The target is an HMG box domain-containing protein from Chromadorea.

Target sequence: MSKESKSKIVSKTITKRTTNKKKKDPNAPKKALSAYFLWLNDNRSSIKQPGMGVAEVAKAAGTIWRGMGAEDKAKWEKMAEDDKKRYATELENYKKSKGEEEDNGDDN

Starting nanobody, numbered sequentially along the chain: QVQLQESGGGLVQPGGSLRLSCAASGTTVSSTIMGWYRQAPGKERELVASILLKGNTIYAESVEGRFTISRDNVKNTLYLQMNSLKPEDTAMYYCRDILGGSWGQGTQVTVSS

Every structure and binding outcome here comes from prediction, and none from measurement.

The first design changes the binder's Ile58 to Lys in CDR2, where the isoleucine grazes target Asn43, Ile47 and Ile64. The substitution is predicted to be neutral, so the starting nanobody remains the template, the best design so far. Lys58 hydrogen-bonds to target Asn43, a gain that may only offset the lost nonpolar contact.

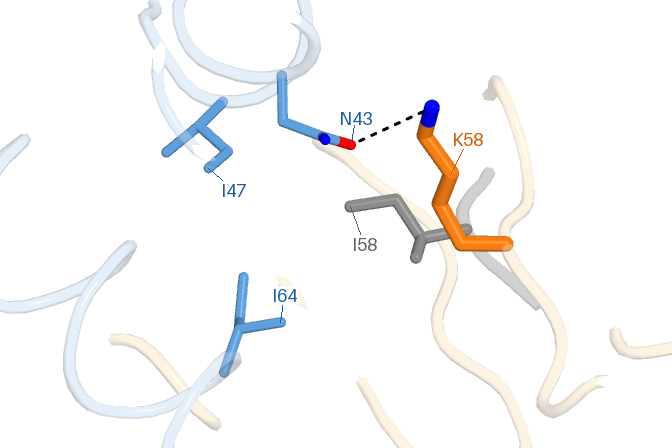
Ile58 to Lys beside target Asn43, Ile47 and Ile64, with the old side chain gray, the new one orange and target residues blue. In every panel, a dashed line is a polar contact in that particular model; the text counts only contacts that most of the models share.

The next design combines Ser31 to Asn in CDR1, Leu53 to Tyr in CDR2 and Gly101 to Glu in CDR3. Of the old residues, only Leu53 has a steady contact, against target Gln49. The set is predicted to be beneficial and becomes the template.

Asn31 makes a backbone hydrogen bond to target Gln49, and Glu101 forms a salt bridge with target Lys59. Tyr53 lies against target Gln49 and Pro50 and bonds backbone to backbone with Ser46. Nearby, binder Lys54 and Asn56 gain contacts with target Ser45 and Ser46, respectively. A ring against proline and a complementary charge could both help, but their effects cannot be separated.

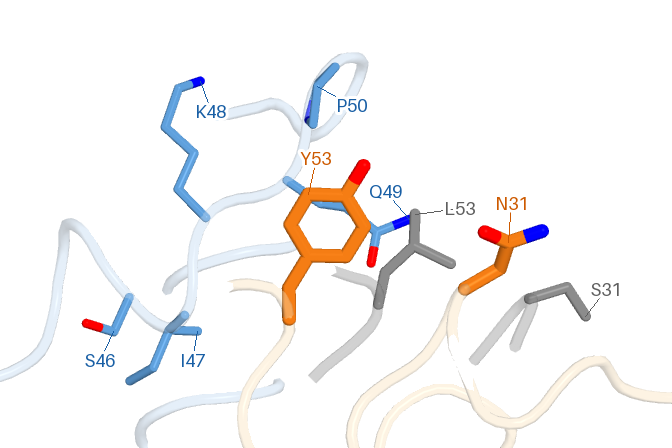
Leu53 to Tyr and Ser31 to Asn, with target Ser46 through Pro50.

Tyr53 to Arg replaces the ring resting on target Gln49 and Pro50. This is predicted to be strongly deleterious, and Tyr53 stays. No reliable binding pose emerges, perhaps because a flexible, charged chain fits this loop poorly.

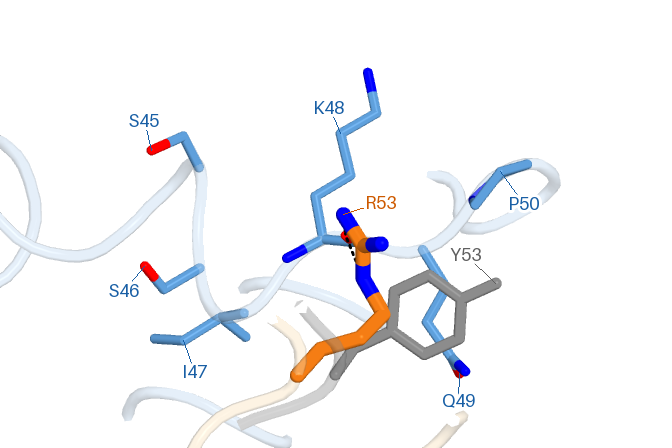
Tyr53 to Arg, with target Ser45 through Pro50.

Thr32 to Asn in CDR1 is paired with Leu99 to Ile in CDR3. Both old residues brush target Gln49, and Leu99 also skims Met52 and Ala60. Predicted to be beneficial, both substitutions join the template. The new residues still touch the target only lightly, and binder Ile33 loses its packing against target Ile64, so the contacts do not explain the gain.

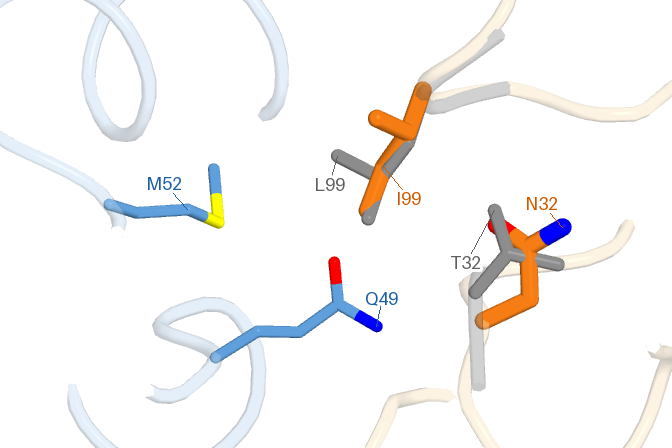
Leu99 to Ile and Thr32 to Asn near target Gln49 and Met52, with the old binder laid onto the new pose.

Next come Ile58 to Thr and Ile99 to Trp. Ile58 lightly contacts target Trp39, Asn43 and Ile64, while Ile99 grazes target Gln49 and Met52. The pair is predicted to be highly deleterious, leaving the template unchanged. The binder cannot be placed with confidence. Tryptophan may be too bulky, or threonine too short.

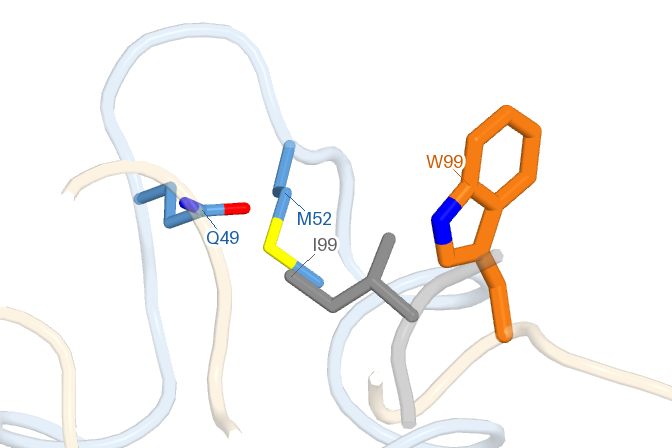
Ile99 to Trp near target Gln49 and Met52, with the variant laid onto the template's pose.

Another design makes Tyr53 to Gln and Tyr59 to Arg, both in CDR2. The first tyrosine covers target Gln49 and Pro50, and the second just reaches target Asp72. The result is predicted to be deleterious and is set aside.

Arg59 gains a salt bridge to target Asp72 and backbone hydrogen bonds with Gly69 and Asp72. However, the pose shifts: Gln53 holds target Ser46 but leaves Gln49 and Pro50, and the binder's framework Leu47 loses its bond to target Gly67 and its packing on Met68. These losses may outweigh the attractive new contacts.

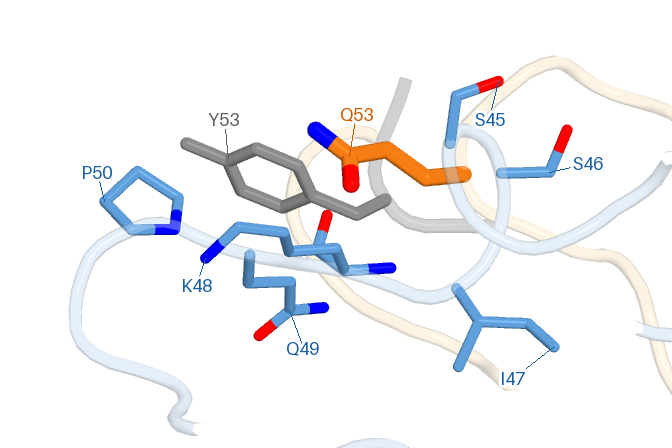
Tyr53 to Gln, with target Ser45 through Pro50.

Tyr53 to Phe removes the hydroxyl from the ring on target Gln49 and Pro50, while Ile99 to Thr shrinks a side chain grazing target Gln49 and Met52. Together they are predicted to be deleterious, and neither is kept. Phe53 packs along target Lys48 to Pro50 but lacks the backbone bond to Ser46, and Thr99 has no lasting contact. Either loss could be responsible.

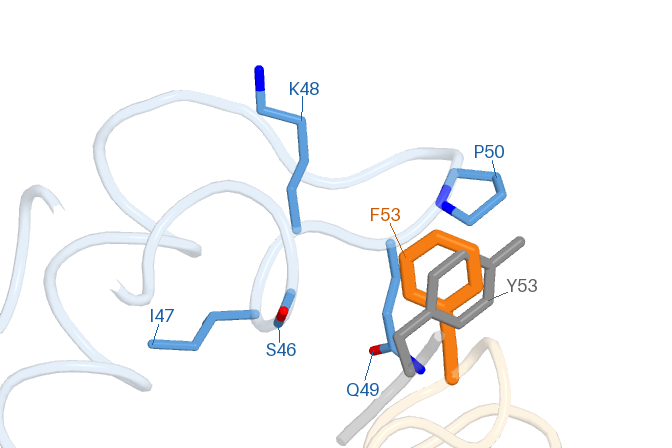
Tyr53 to Phe, with target Ser46 through Pro50.

In CDR2, Leu52 to Asp alters a residue that leans on target Ser46. The substitution is predicted to be severely deleterious, so the template keeps leucine. No dependable pose is found, plausibly because a carboxylate is costly to bury near the nonpolar target Ile47 and Ile64.

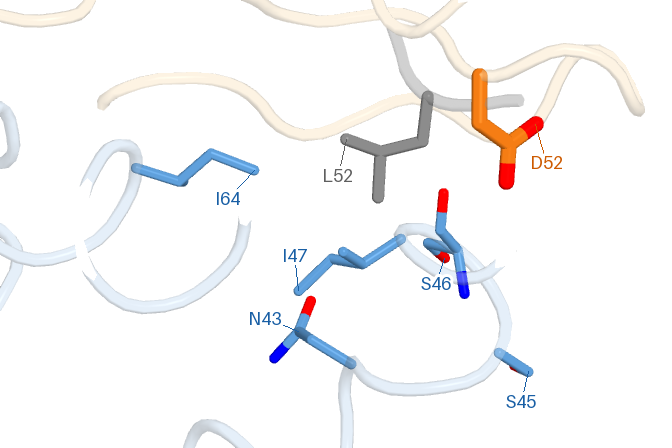
Leu52 to Asp, with target Asn43, Ser45, Ser46, Ile47 and Ile64.

Leu52 to Pro, Thr57 to Gln and Tyr59 to Arg are then combined in CDR2. Leu52 rests on target Ser46, Thr57 has no steady partner, and Tyr59 skims target Asp72. This design is predicted to be deleterious and is dropped. Pro52 still meets target Ser46, but binder Asn56 loses its hydrogen bond and packing there, and neither Gln57 nor Arg59 engages the target. Proline may distort the loop, though the other substitutions could contribute.

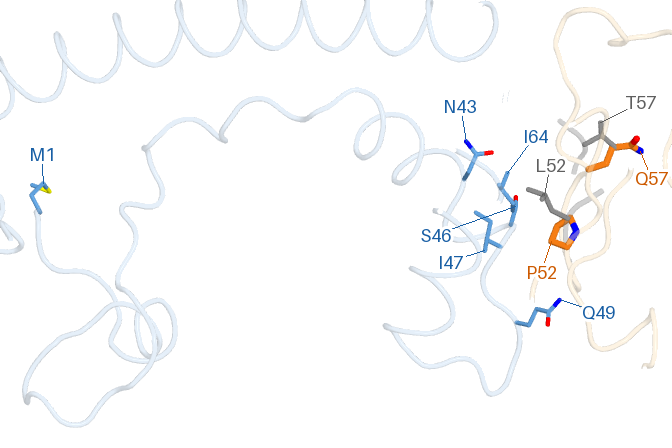
Leu52 to Pro and Thr57 to Gln, with target residues including Asn43, Ser46 and Ile47.

Asn32 to Gln and Tyr53 to Gln change a light contact with target Gln49 and the ring against Gln49 and Pro50. The combination is predicted to be strongly deleterious, and the template stands. There is no trustworthy pose to inspect, but both designs containing Gln53 fare poorly, which suggests that losing the ring matters.

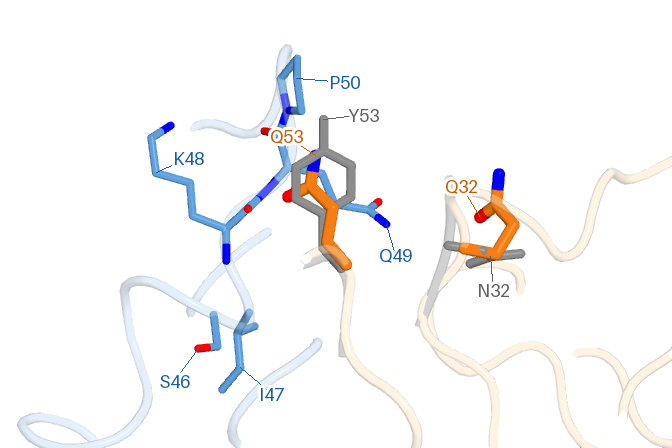
Tyr53 to Gln and Asn32 to Gln, with target Ser46 through Pro50.

Tyr59 to Arg is now tried with Glu101 to Asp. Tyr59 brushes target Asp72, and Glu101 pairs with target Lys59. The design is predicted to be deleterious and is not carried forward. Neither new residue holds a steady contact. Aspartate keeps the charge but is one carbon shorter, probably too short for the salt bridge.

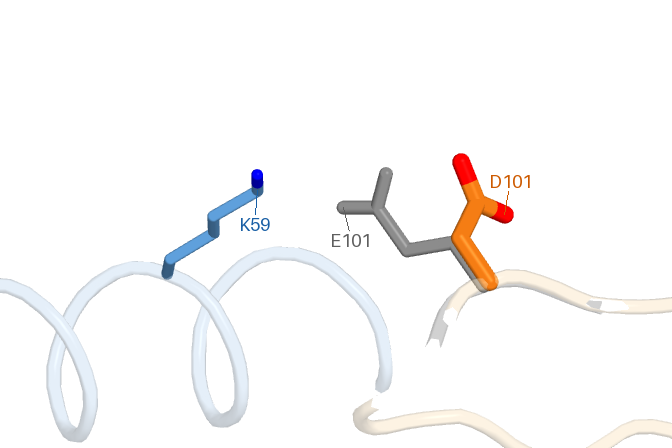
Glu101 to Asp, with target Lys59.

Asn31 to Gln accompanies Ile58 to Ala. Asn31 has a backbone hydrogen bond to target Gln49, and Ile58 grazes target Trp39, Asn43 and Ile64. Predicted to be highly deleterious, the pair is discarded.

Gln31 loses the bond, and in a shifted pose Ala58 meets target Met68. Although CDR2 gains other contacts, binder Leu47 lets go of target Gly67 and Met68. Since lysine is tolerated at binder position 58 while designs with threonine or alanine suffer, a larger side chain there may help set the pose.

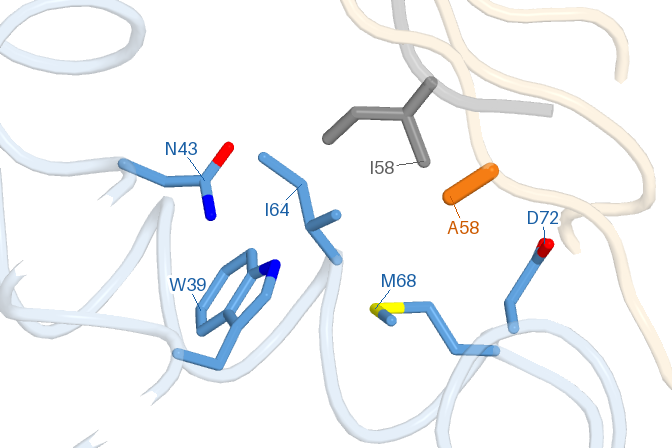
Ile58 to Ala, with target Trp39, Asn43, Ile64, Met68 and Asp72.

Tyr59 to Lys and Ile98 to Leu alter the faint contact with target Asp72 and a CDR3 residue seated on target Thr63 and Ile64. They are predicted to be deleterious, so the template is retained. Leu98 keeps the same partners, while Lys59 has none. Every design replacing Tyr59 with a positive residue loses ground, hinting that tyrosine is useful, although that change is never made alone.

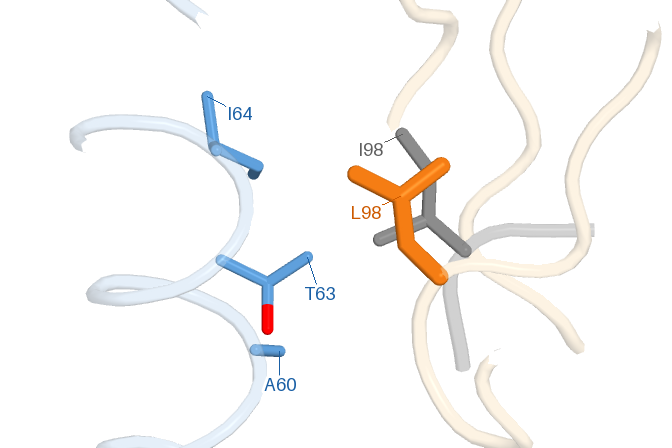
Ile98 to Leu, with target Ala60, Thr63 and Ile64.

The following design makes Leu52 to Asn, Tyr53 to Leu and, in CDR3, Arg96 to Thr. Between them, Leu52 and Tyr53 contact target Ser46, Gln49 and Pro50, while Arg96 skims target Thr63. The trio is predicted to be severely deleterious and is left behind. It yields no convincing pose, possibly because two neighboring CDR2 packing residues are replaced at once.

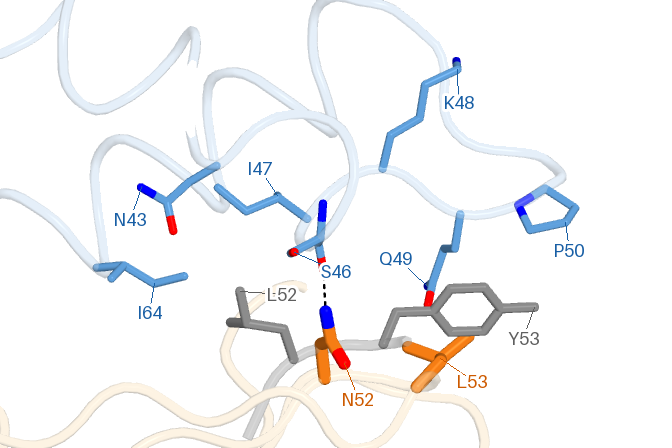
Leu52 to Asn and Tyr53 to Leu, with target Asn43, Ser46 through Pro50, and Ile64.

In CDR1, Ile33 to Val comes with Met34 to Trp. Ile33 sits against target Ile47, and Met34 has no steady target contact. This design is predicted to be beneficial and becomes the template.

Val33 keeps the same contact, and Trp34 makes none. The gains lie elsewhere: Tyr53 reaches target Lys48, Lys54 bonds backbone to backbone with target Ser46, and Ile98 meets target Ala60. The pair may act indirectly, by adjusting how the binder's loops sit.

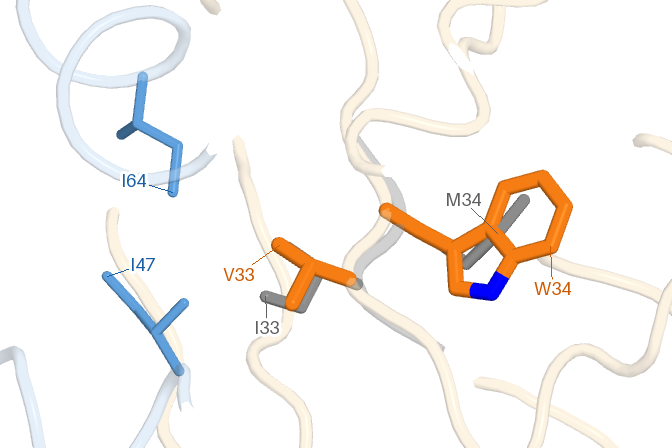
Ile33 to Val and Met34 to Trp, with target Ile47 and Ile64.

Lys54 to Asn changes a CDR2 residue that lies against target Ser45 and Ser46 and hydrogen-bonds to both backbones. The substitution is predicted to be beneficial and is kept. Asn54 gives up target Ser45, but retains the packing and backbone bond at Ser46 and adds another hydrogen bond to it. A short amide probably suits this serine better than a long, flexible lysine does.

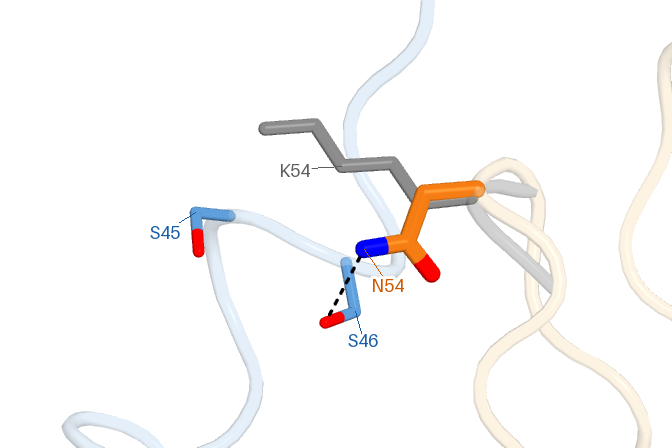
Lys54 to Asn, with target Ser45 and Ser46.

The best design overall carries Ser31 to Asn, Thr32 to Asn, Ile33 to Val, Met34 to Trp, Leu53 to Tyr, Lys54 to Asn, Leu99 to Ile and Gly101 to Glu. Together these are predicted to be strongly beneficial relative to the start, with moderate confidence in the modelled interface.

Final sequence: QVQLQESGGGLVQPGGSLRLSCAASGTTVSNNVWGWYRQAPGKERELVASILYNGNTIYAESVEGRFTISRDNVKNTLYLQMNSLKPEDTAMYYCRDIIGESWGQGTQVTVSS

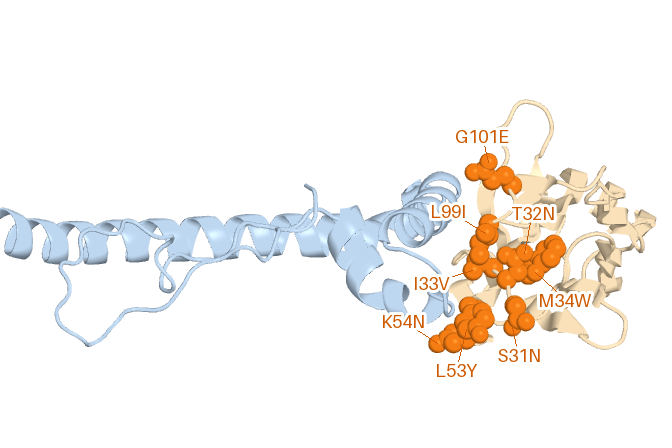
The final complex, with the target pale blue, the binder pale orange and side chains that differ from the start as orange spheres.

The predictions favor a binder whose CDR2 fits closely along target Ser46 to Pro50, with nonpolar leucine at 52, tyrosine at 53, and short hydrogen-bonding amides at 54 and 56. Around these they favor aliphatic packing: Val33 on target Ile47, Ile98 on the target helix at Ala60, Thr63 and Ile64, and Ile99 on target Met52. Binder position 101 appears to need glutamate's reach to pair with target Lys59, and framework Leu47 is best left against target Gly67 and Met68.

The clearest things to avoid in the binder are aspartate at 52 and arginine at 53, each predicted to be strongly deleterious alone. With less certainty, the combined designs argue against other replacements of Leu52 or Tyr53, small residues at 58, positive residues at 59, and tryptophan or threonine at 99.